# Reading a nanobody interface on HypA

The surface this nanobody covers on hydrogenase maturation factor HypA, from a Chthoniobacterales bacterium, is mostly helical, with a patch of strand alongside and charged residues near its edge. All structures and binding outcomes here are computational predictions, and none has been measured.

Target sequence: MHEFSIASGLIEKLLDFAEKNPDKKLVEVRVAIGEFTQIEEEQLRFCYESIISEMPIAGSTLTIEAVLGKVACPHCSYSGPPKYWEGVISGTPIATLECPRCGKAARASEGEECAIRSVRYTQPNEITELTR

Starting nanobody: QVQLQESGGGLVQAGGSLRLSCAVSGSLFRALPMDWYRQAPGKQRELVASLNPIGNTDYADSVKGRFTITRDNAKNTVYLQMNSLKPEDTAVYYCHATRFLFDPSGGADHYWGQGTQVTVSS

Here is the predicted structure of the unmutated complex.
């Protein structure tokens, strides 16, 4: 499952961050996910939550910032939203790299993101004093 | 870096059992998809069993019902329990881990152990 692979890679990075911040508890990770990546948001969140359940980062929230696609056409200088192809079954449009103006292949200028934007930690809320 | 070390291979009579172990270095063990492959003399390496981080398993048809892949997260170890062994199971067995990149390319790094010999006599 593609979302499974993406979640595994994300979690690896977060465990590395957790090792560097052992006195803090991860609360939230914010990721940017571009429209051209074809990563399904709800499935990615499900994979994340399932994998972390018994790890030090359990209970953290995955917040996904969707990034709409944009294309830049090297042939006619169009810059803007991509052309969409409608899915036959799902009804969800599929962003393409076809230039909406001239019909030739364009480059993605936005919408290929798959990156951590930020992480948020809290300090431990409890301090246990053993001498009491 | 992920390092893998197999153990538990050896010579066994047909119908017997062996348990292979794969020790995995690093803090990432729980997040890694883990697999066992095997390579018989003169043949290509083939997938035997797989275990994803959520616990789903899959097996080659030739070993289904006889082999079981498991993991022990406390020991950073993956196991392959092999029952009802046949001479056709004779091969070098390799532990394999996949480390997926967090990027849209879907790229992955692949890590292999050195292998452990399993020989099943008739």
């Amino acid at each position: 499952m593609h979302e499974f692979s993406i979640a595994s890679g994300l979690i690896e990075k977060l465990l590395d961050f957790a090792e560097k911040n052992p006195d803090k508890k991860l609360v939230e990770v914010r990721v940017a996910i571009g429209e051209f990546t074809q990563i399904e948001e709800e499935q990615l969140r499900f994979c994340y939550e399932s994998i972390i359940s018994e790890m030090p980062i359990a209970g953290s929230t995955l917040t996904i910032e969707a990034v709409l696609g944009k294309v830049a056409c090297p042939h006619c200088s169009y810059s803007g939203p991509p052309k969409y192809w409608e899915g036959v079954i799902s009804g969800t449009p599929i962003a393409t790299l076809e230039c909406p103006r001239c019909g030739k292949a364009a480059r993605a200028s936005e919408g290929e993101e798959c990156a951590i934007r930020s992480v948020r930690y809290t300090q431990p809320n409890e301090i246990t004093e053993l001498t009491r | 870096q992920v390092q893998l070390q197999e153990s538990g291979g050896g010579l066994v009579q047909a119908g017997g059992s062996l348990r292979l172990s794969c020790a995995v270095s690093g803090s990432l063990f729980r997040a890694l998809p883990m697999d066992w492959y095997r390579q018989a003399p003169g043949k290509q390496r083939e997938l035997v069993a797989s275990l994803n981080p959520i616990g789903n398993t899959d097996y080659a048809d030739s070993v289904k019902g006889r082999f079981t892949i498991t993991r022990d997260n406390a020991k950073n170890t993956v196991y392959l329990q092999m029952n009802s062994l046949k001479p056709e199971d004779t091969a070098v067995y390799y532990c394999h881990a996949t480390r997926f990149l967090f990027d849209p390319s879907g790229g992955a790094d692949h890590y292999w152990g050195q292998g452990t010999q399993v020989t099943v006599s008739s």

Numbering runs sequentially along each chain rather than following an antibody scheme. At the start, the binder's CDR1 loop lies by target Glu12, Leu15, Glu19 and Met55, and CDR2 covers target Phe4, Ser50 and Ile51. CDR3 reaches across the N-terminal helix to the strands. Each step mutates the reference, meaning the best binder so far.

## Step 1: Position 33

Claim: the Pro33Gln variant and the starting design bind about equally. True or false?

Result: False; the variant is predicted to bind better and becomes the reference.

Neither side chain at this CDR1 position holds a steady target contact, though binder Phe100 gains packing against target Ser8. Removing proline may let the loops settle differently, but any such effect is indirect.

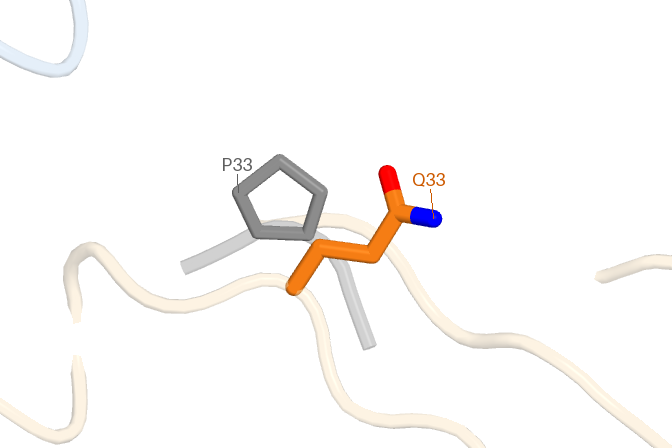
Pro33Gln, with the old side chain gray and the new one orange; target residues, blue in these close-ups, are too distant to be drawn. In every panel, a dashed line is a polar contact in that particular model; the discussion ignores those that don't recur across predictions.

## Step 2: Positions 31, 54 and 109

Compared with the reference, do Ala31Leu, Ile54Val and Asp109Glu improve binding?

Result: Yes, predicted binding improves greatly, and all three carry forward.

Ala31 in CDR1 only grazes the target. Leu31 packs against target Ile11, Glu12 and Met55, with a backbone hydrogen bond to Ser8. In CDR2, Val54 trades target Phe4 for Cys47 while keeping Ile51, which binder Pro53 now also contacts. Position 109 makes no steady contact either way. Leucine filling a largely hydrophobic patch is an attractive explanation, but its contribution is not isolated.

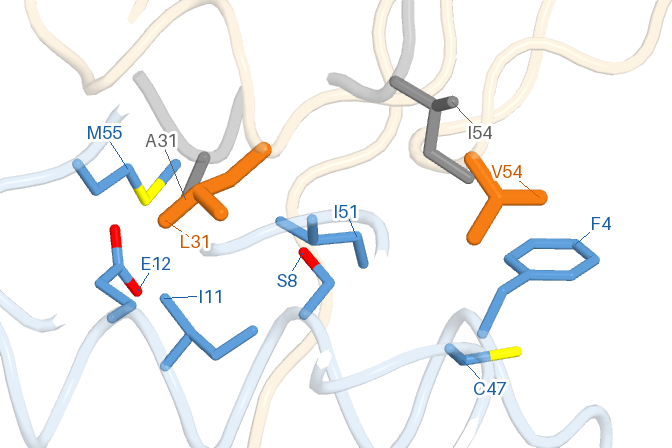
Ala31Leu and Ile54Val with target Phe4, Ser8, Ile11, Glu12, Cys47, Ile51 and Met55.

## Step 3: Positions 27, 53 and 101

True or false: Ser27Leu, Pro53Val and Leu101Met would cost the binder some binding.

Result: True, predicted binding falls, and the reference stays.

Leu27 finds no steady partner, and Met101, like the leucine before it, only brushes the helix. Pro53 rests on target Phe4, Ser8 and Ile51, whereas Val53 keeps only Ile51. The binder also loses Leu31's hydrogen bond and Val54's contact with target Cys47, suggesting a disturbance across loops.

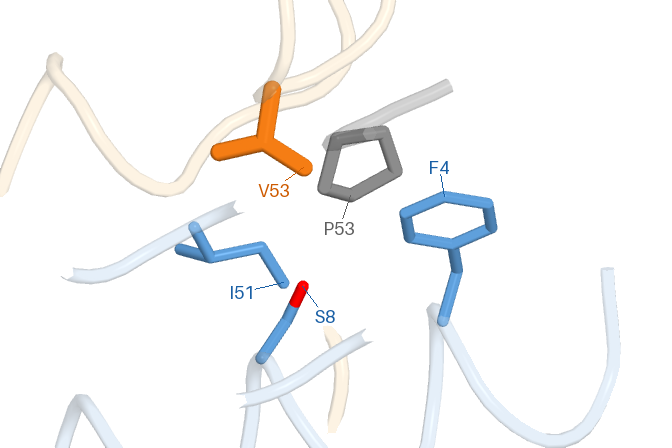
Pro53Val with target Phe4, Ser8 and Ile51.

## Step 4: Positions 99, 101 and 102

Would a variant with Arg99Glu, Leu101Tyr and Phe102Gln outcompete the reference?

Result: No, it is predicted to lose by a wide margin.

No reliable pose emerges, so only the old CDR3 contacts offer clues. Arg99 forms a salt bridge with target Glu12, which glutamate would be expected to repel. Phe102 nestles among target Ile6, Gly9, Leu10, Lys13 and Cys114 to Ile116, a largely nonpolar site ill suited to glutamine. Either change could be costly.

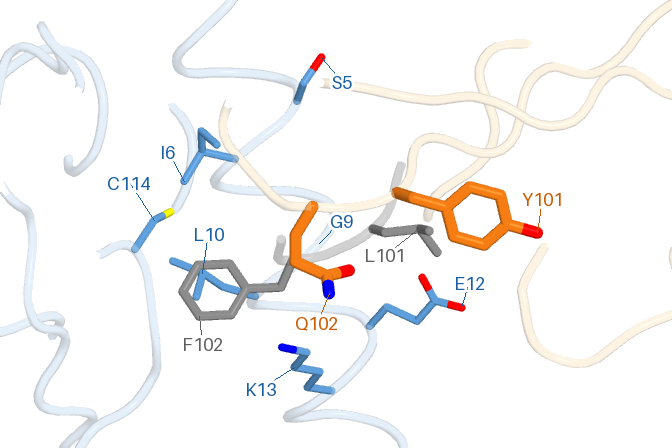
Phe102Gln and Leu101Tyr with target Ser5, Ile6, Gly9, Leu10, Glu12, Lys13 and Cys114.

## Step 5: Positions 54, 99 and 104

Claim: Val54Ala, Arg99Gly and Pro104Arg leave binding about equal. True or false?

Result: False; predicted binding is far worse, and the variant is dropped.

Again the binder cannot be placed with confidence. Alanine offers less to target Cys47 and Ile51, glycine cannot pair with Glu12, and arginine replaces a proline resting on Cys114. Their effects cannot be separated.

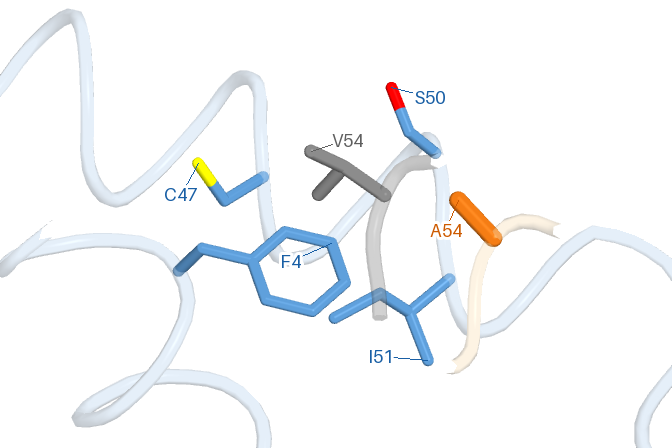
Val54Ala with target Phe4, Cys47, Ser50 and Ile51.

## Step 6: Positions 33, 54 and 100

Do Gln33Leu, Val54Lys and Phe100Lys improve on the reference?

Result: No, predicted binding declines sharply.

Gln33 only skims target Phe4, but Val54 packs on Cys47 and Ile51, and Phe100 covers Phe4, Ser5 and Ser8. Lysines would bring charge to these uncharged surfaces, a plausible problem, though there is no dependable pose to inspect.

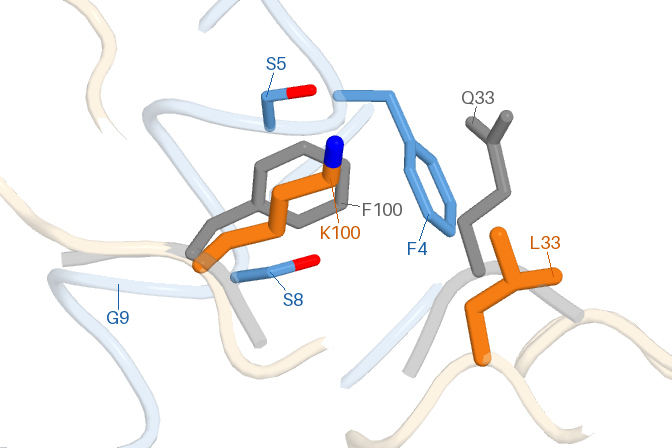
Phe100Lys and Gln33Leu with target Phe4, Ser5, Ser8 and Gly9.

## Step 7: Positions 52, 54 and 100

True or false: Asn52Tyr, Val54Met and Phe100Asn would weaken binding.

Result: True, the predicted loss is large, so none is kept.

Tyr52 lacks asparagine's contact with target Phe4. Met54 leaves Cys47 and Ile51 for Phe4, while the smaller Asn100 holds only Ser5. Binder Leu31's hydrogen bond also disappears. The loss may reflect poorer coverage of both helices.

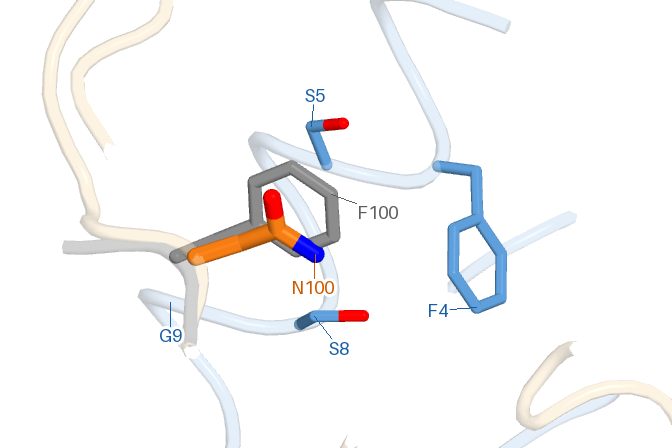
Phe100Asn with target Phe4, Ser5, Ser8 and Gly9.

## Step 8: Position 53

Would Pro53Val alone outcompete the reference?

Result: No, it is predicted to lose badly.

Val53 keeps target Phe4 but gives up Ser8 and Ile51. As in step 3, Leu31's hydrogen bond and Val54's contact with target Cys47 vanish. Proline's rigid ring probably holds CDR2 in a shape that helps its neighbours. The contacts do not explain why step 3, which includes this mutation, suffers less.

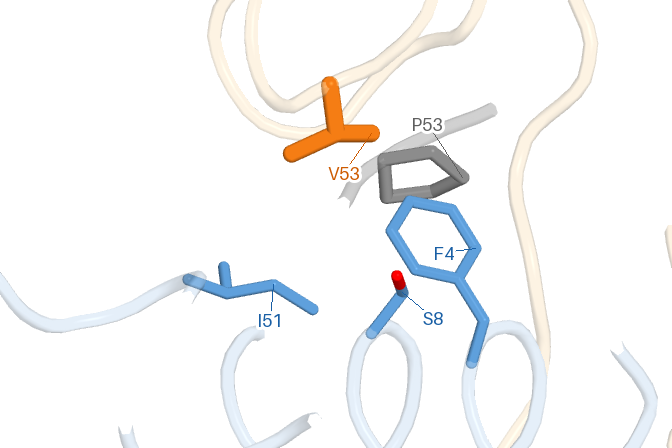
Pro53Val with target Phe4, Ser8 and Ile51.

## Step 9: Positions 27, 34 and 101

Claim: a variant with Ser27Lys, Met34Ile and Leu101His binds about as well as the reference. True or false?

Result: False; it is predicted to bind better and becomes the new reference.

Where Ser27 grazes target Glu12, Lys27 forms a salt bridge with Glu19. Position 34 still has no steady contact, and His101 only skims the helix. Binder Leu28 shifts from target Leu15 to Glu12, while Phe102 picks up target Val31 and Pro104 picks up Thr37. The charge pair may help, but credit belongs to the set.

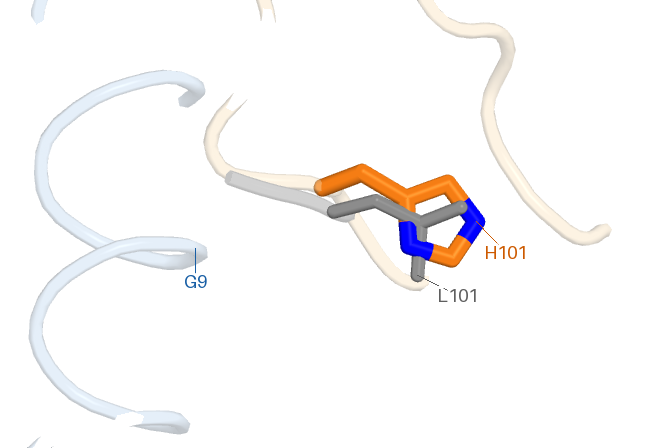
Leu101His with target Gly9.

## Step 10: Positions 30, 52 and 100

Is binding improved by Arg30Gly, Asn52His and Phe100Tyr?

Result: No, it is predicted to be much weaker, and the reference stands.

Gly30 has no side chain to replace arginine's packing on target Met55, and may loosen CDR1. His52 retains target Phe4, while Tyr100 keeps Phe4 and Ser5 but loses Ser8. These modest contact changes do not fully explain so large a drop.

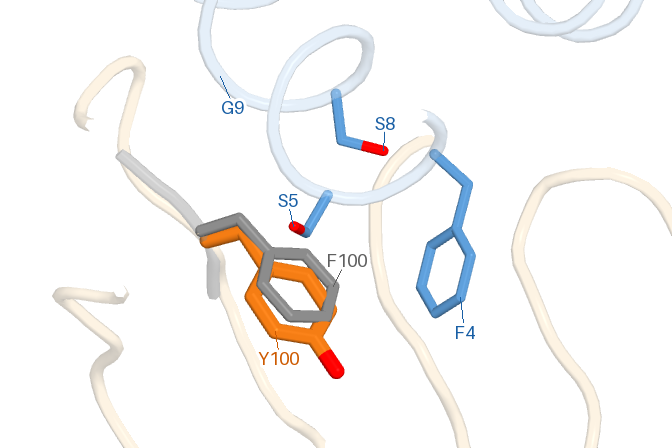
Phe100Tyr with target Phe4, Ser5, Ser8 and Gly9.

## Step 11: Position 31

True or false: Leu31His would cost some binding.

Result: True, a great deal is predicted to be lost.

The binder adopts a different pose. His31 lies against target Ser5, without leucine's packing on Ile11, Glu12 and Met55 or its backbone hydrogen bond to Ser8. This lone mutation suggests that a polar ring fits poorly where leucine sits.

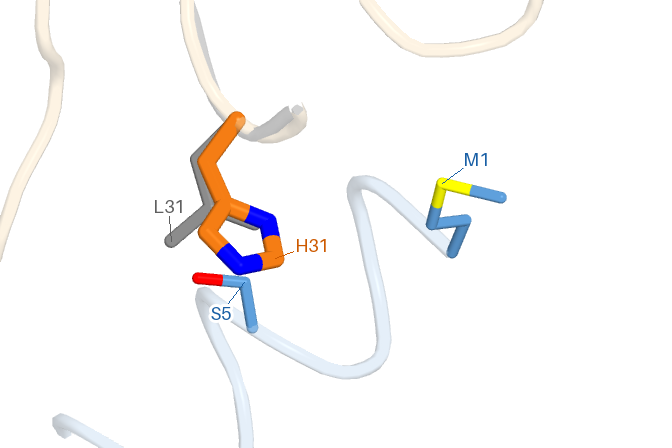
Leu31His with target Met1 and Ser5, the old binder laid onto the new pose.

## Step 12: Positions 52, 53 and 100

Would Asn52Arg, Pro53Val and Phe100Met let the binder outcompete the reference?

Result: No, it is predicted to fall far behind.

All three original residues pack against target Phe4, and the variant has no convincing pose. Pro53Val is already damaging alone in step 8, so little can be inferred about the other two.

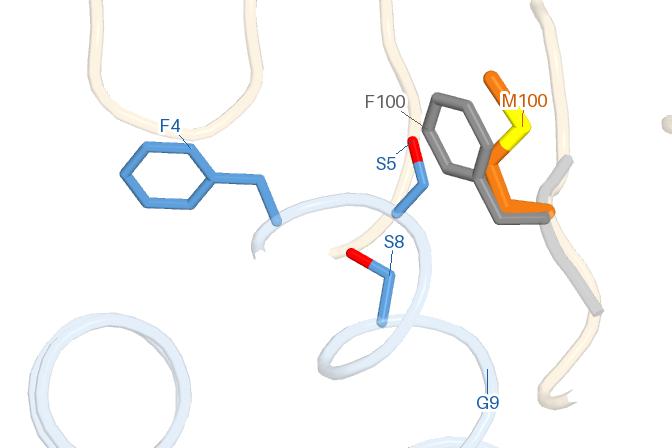
Phe100Met with target Phe4, Ser5, Ser8 and Gly9.

## Step 13: Positions 28, 31 and 100

Claim: Leu28Lys, Leu31Met and Phe100Asn leave binding about equal. True or false?

Result: False; the variant is predicted to bind far worse.

Lys28 forms salt bridges with target Asp16 and Glu19, but Lys27 loses its own. Met31 packs broadly, reaching target Leu15 and Ile51, yet lacks the hydrogen bond to Ser8. Asn100 again holds only target Ser5, and CDR2 loses contacts. New charge pairs at the edge apparently cannot offset the changes at the centre.

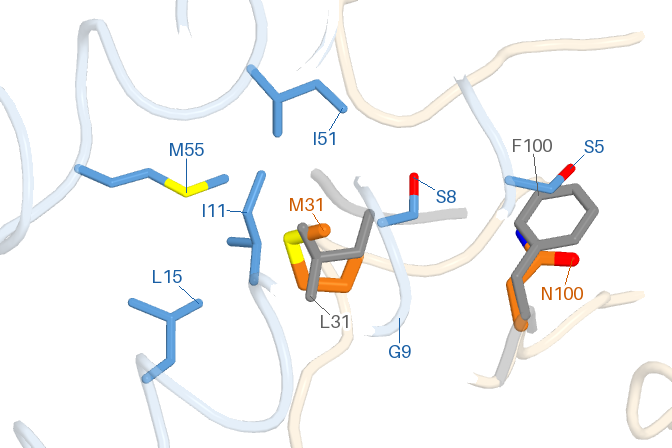
Leu31Met and Phe100Asn with target Ser5, Ser8, Gly9, Ile11, Leu15, Ile51 and Met55.

## Step 14: Positions 28, 30 and 52

Compared with the reference, do Leu28Pro, Arg30Gly and Asn52Tyr improve binding?

Result: No, predicted binding drops steeply.

Pro28 contacts target Leu15 instead of Glu12, Gly30 only grazes Met55, and Tyr52 moves from Phe4 to Met1. Binder Lys27 switches from target Glu19 to Glu12, and Leu31 loses its hydrogen bond. Proline and glycine may together reshape CDR1, though tyrosine could also contribute.

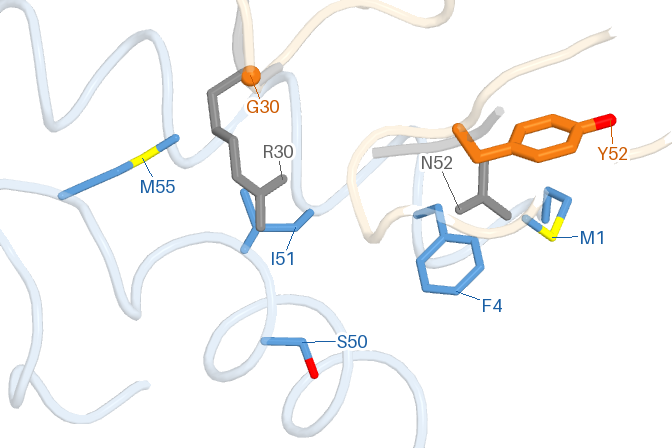
Arg30Gly and Asn52Tyr with target Met1, Phe4, Ser50, Ile51 and Met55.

## Step 15: Position 54

True or false: Val54Phe would give up some binding.

Result: True, and the predicted loss is large.

Valine packs against target Cys47, Ser50 and Ile51. Phenylalanine keeps Cys47 and Ser50 but exchanges Ile51 for Phe46. Both side chains are hydrophobic, so size and shape are the likely issue.

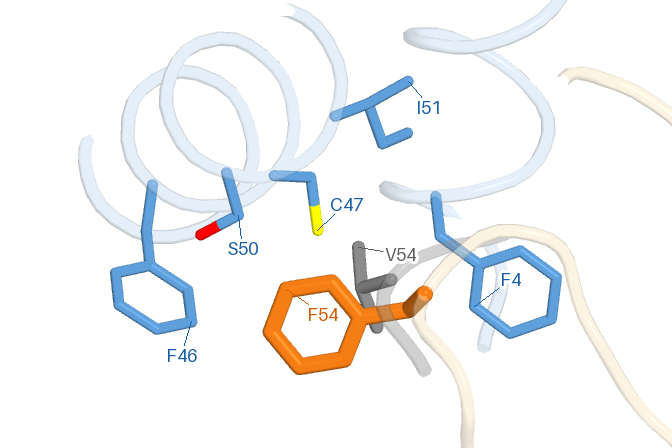
Val54Phe with target Phe4, Phe46, Cys47, Ser50 and Ile51.

## Step 16: Positions 28, 30 and 104

Would a variant with Leu28Tyr, Arg30Lys and Pro104Arg outcompete the reference?

Result: Plausibly not; they are predicted to be evenly matched, and the reference stays.

Tyr28 keeps target Glu12, adds Leu15 and hydrogen bonds to Asp16. Lys30 retains Met55 and hydrogen bonds to the backbone of Ile51. Arg104 exchanges packing on target Thr37 and Cys114 for a salt bridge with Glu112. These polar contacts bring no net gain, perhaps because the same groups already interact well with water.

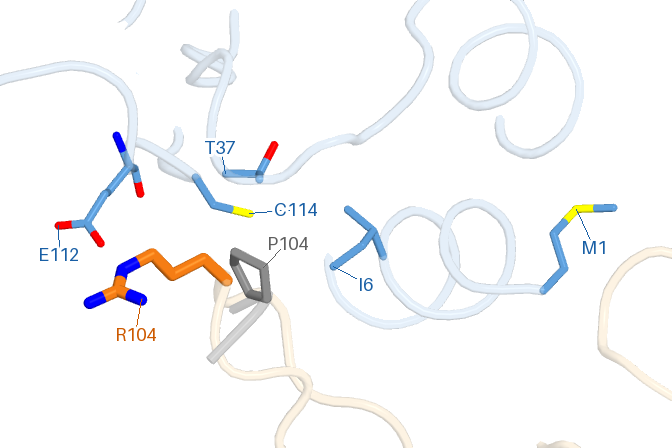
Pro104Arg with target Met1, Ile6, Thr37, Glu112 and Cys114.

## Step 17: Position 54

Claim: the Val54Thr variant and the reference bind about equally. True or false?

Result: True, predicted binding is on a par, and valine stays.

Threonine has nearly the same branched shape and keeps target Cys47 and Ile51, though not Ser50. Alongside step 15, this suggests the site tolerates a hydroxyl more readily than a bulky ring.

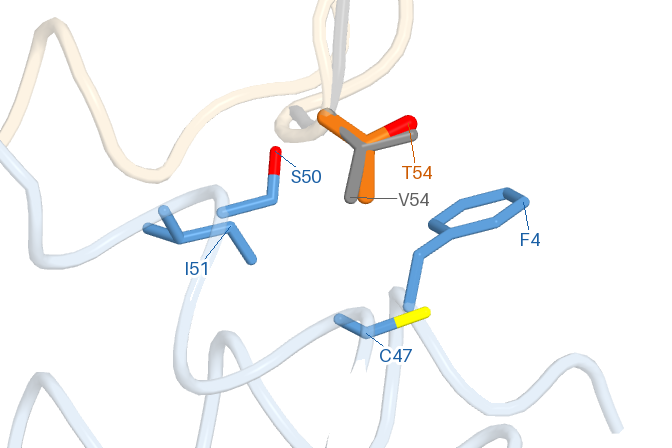
Val54Thr with target Phe4, Cys47, Ser50 and Ile51.

## Step 18: Positions 28, 31 and 53

Do Leu28Gly, Leu31Phe and Pro53Ala improve binding?

Result: No, predicted binding is far poorer, and they are discarded.

No trustworthy pose is found. Glycine removes the side chain resting on target Glu12, phenylalanine may crowd the site by Ile11 and Met55, and alanine removes the ring against Phe4 and Ile51. Any of these could contribute.

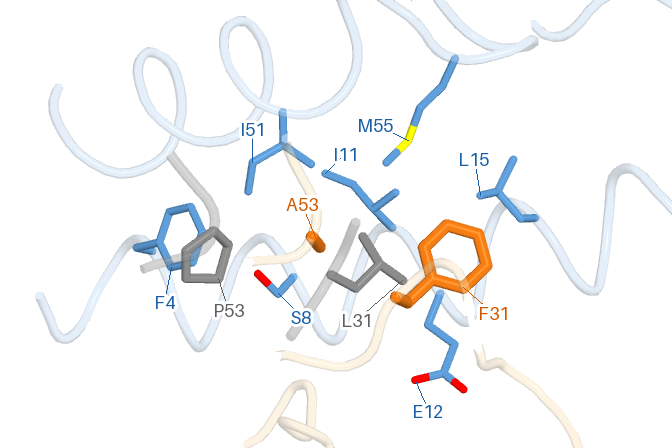
Leu31Phe and Pro53Ala with target Phe4, Ser8, Ile11, Glu12, Leu15, Ile51 and Met55.

## The final design

The best design comes from step 9 and carries Ser27Lys, Ala31Leu, Pro33Gln, Met34Ile, Ile54Val, Leu101His and Asp109Glu. It is predicted to bind far better than the start, with a confidently modelled interface.

Final sequence: QVQLQESGGGLVQAGGSLRLSCAVSGKLFRLLQIDWYRQAPGKQRELVASLNPVGNTDYADSVKGRFTITRDNAKNTVYLQMNSLKPEDTAVYYCHATRFHFDPSGGAEHYWGQGTQVTVSS

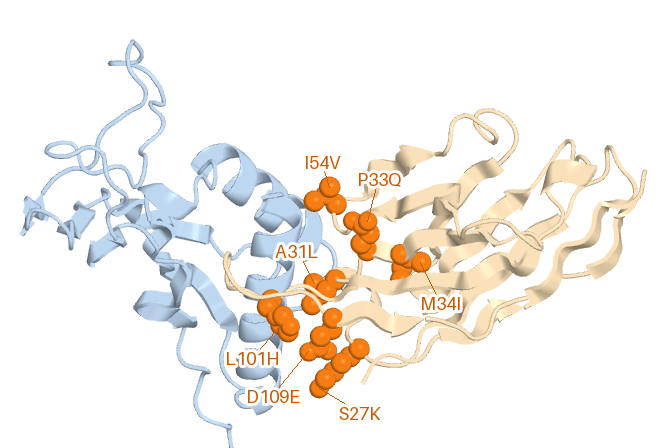
The whole final complex, with the target pale blue, the binder pale orange and side chains that differ from the start as orange spheres.

## What this target wants

The predictions favor closely fitting hydrophobic side chains at the centre, and single mutations give the clearest evidence. Leucine at binder position 31 suits target Ile11 and Met55, with its backbone bonded to Ser8. Proline at 53 suits target Phe4 and Ile51. Position 54 favors a small branched residue, valine or threonine, against target Cys47 and Ile51.

In CDR3, the models favor keeping Phe100 over target Phe4, Ser5 and Ser8, and Phe102 between helix and strands. Arg99 and Lys27 complement target Glu12 and Glu19, while Asn52 rests on target Phe4. Evidence for all these comes only from combined mutations. Peripheral positions 28, 30 and 104 accept tyrosine, lysine and arginine together, without predicted gain.

The predictions argue against histidine at 31, valine at 53 and phenylalanine at 54, and less directly against glycine at 30 or polar replacements for the CDR3 phenylalanines. They favor preserving the central fit over adding contacts at its edge.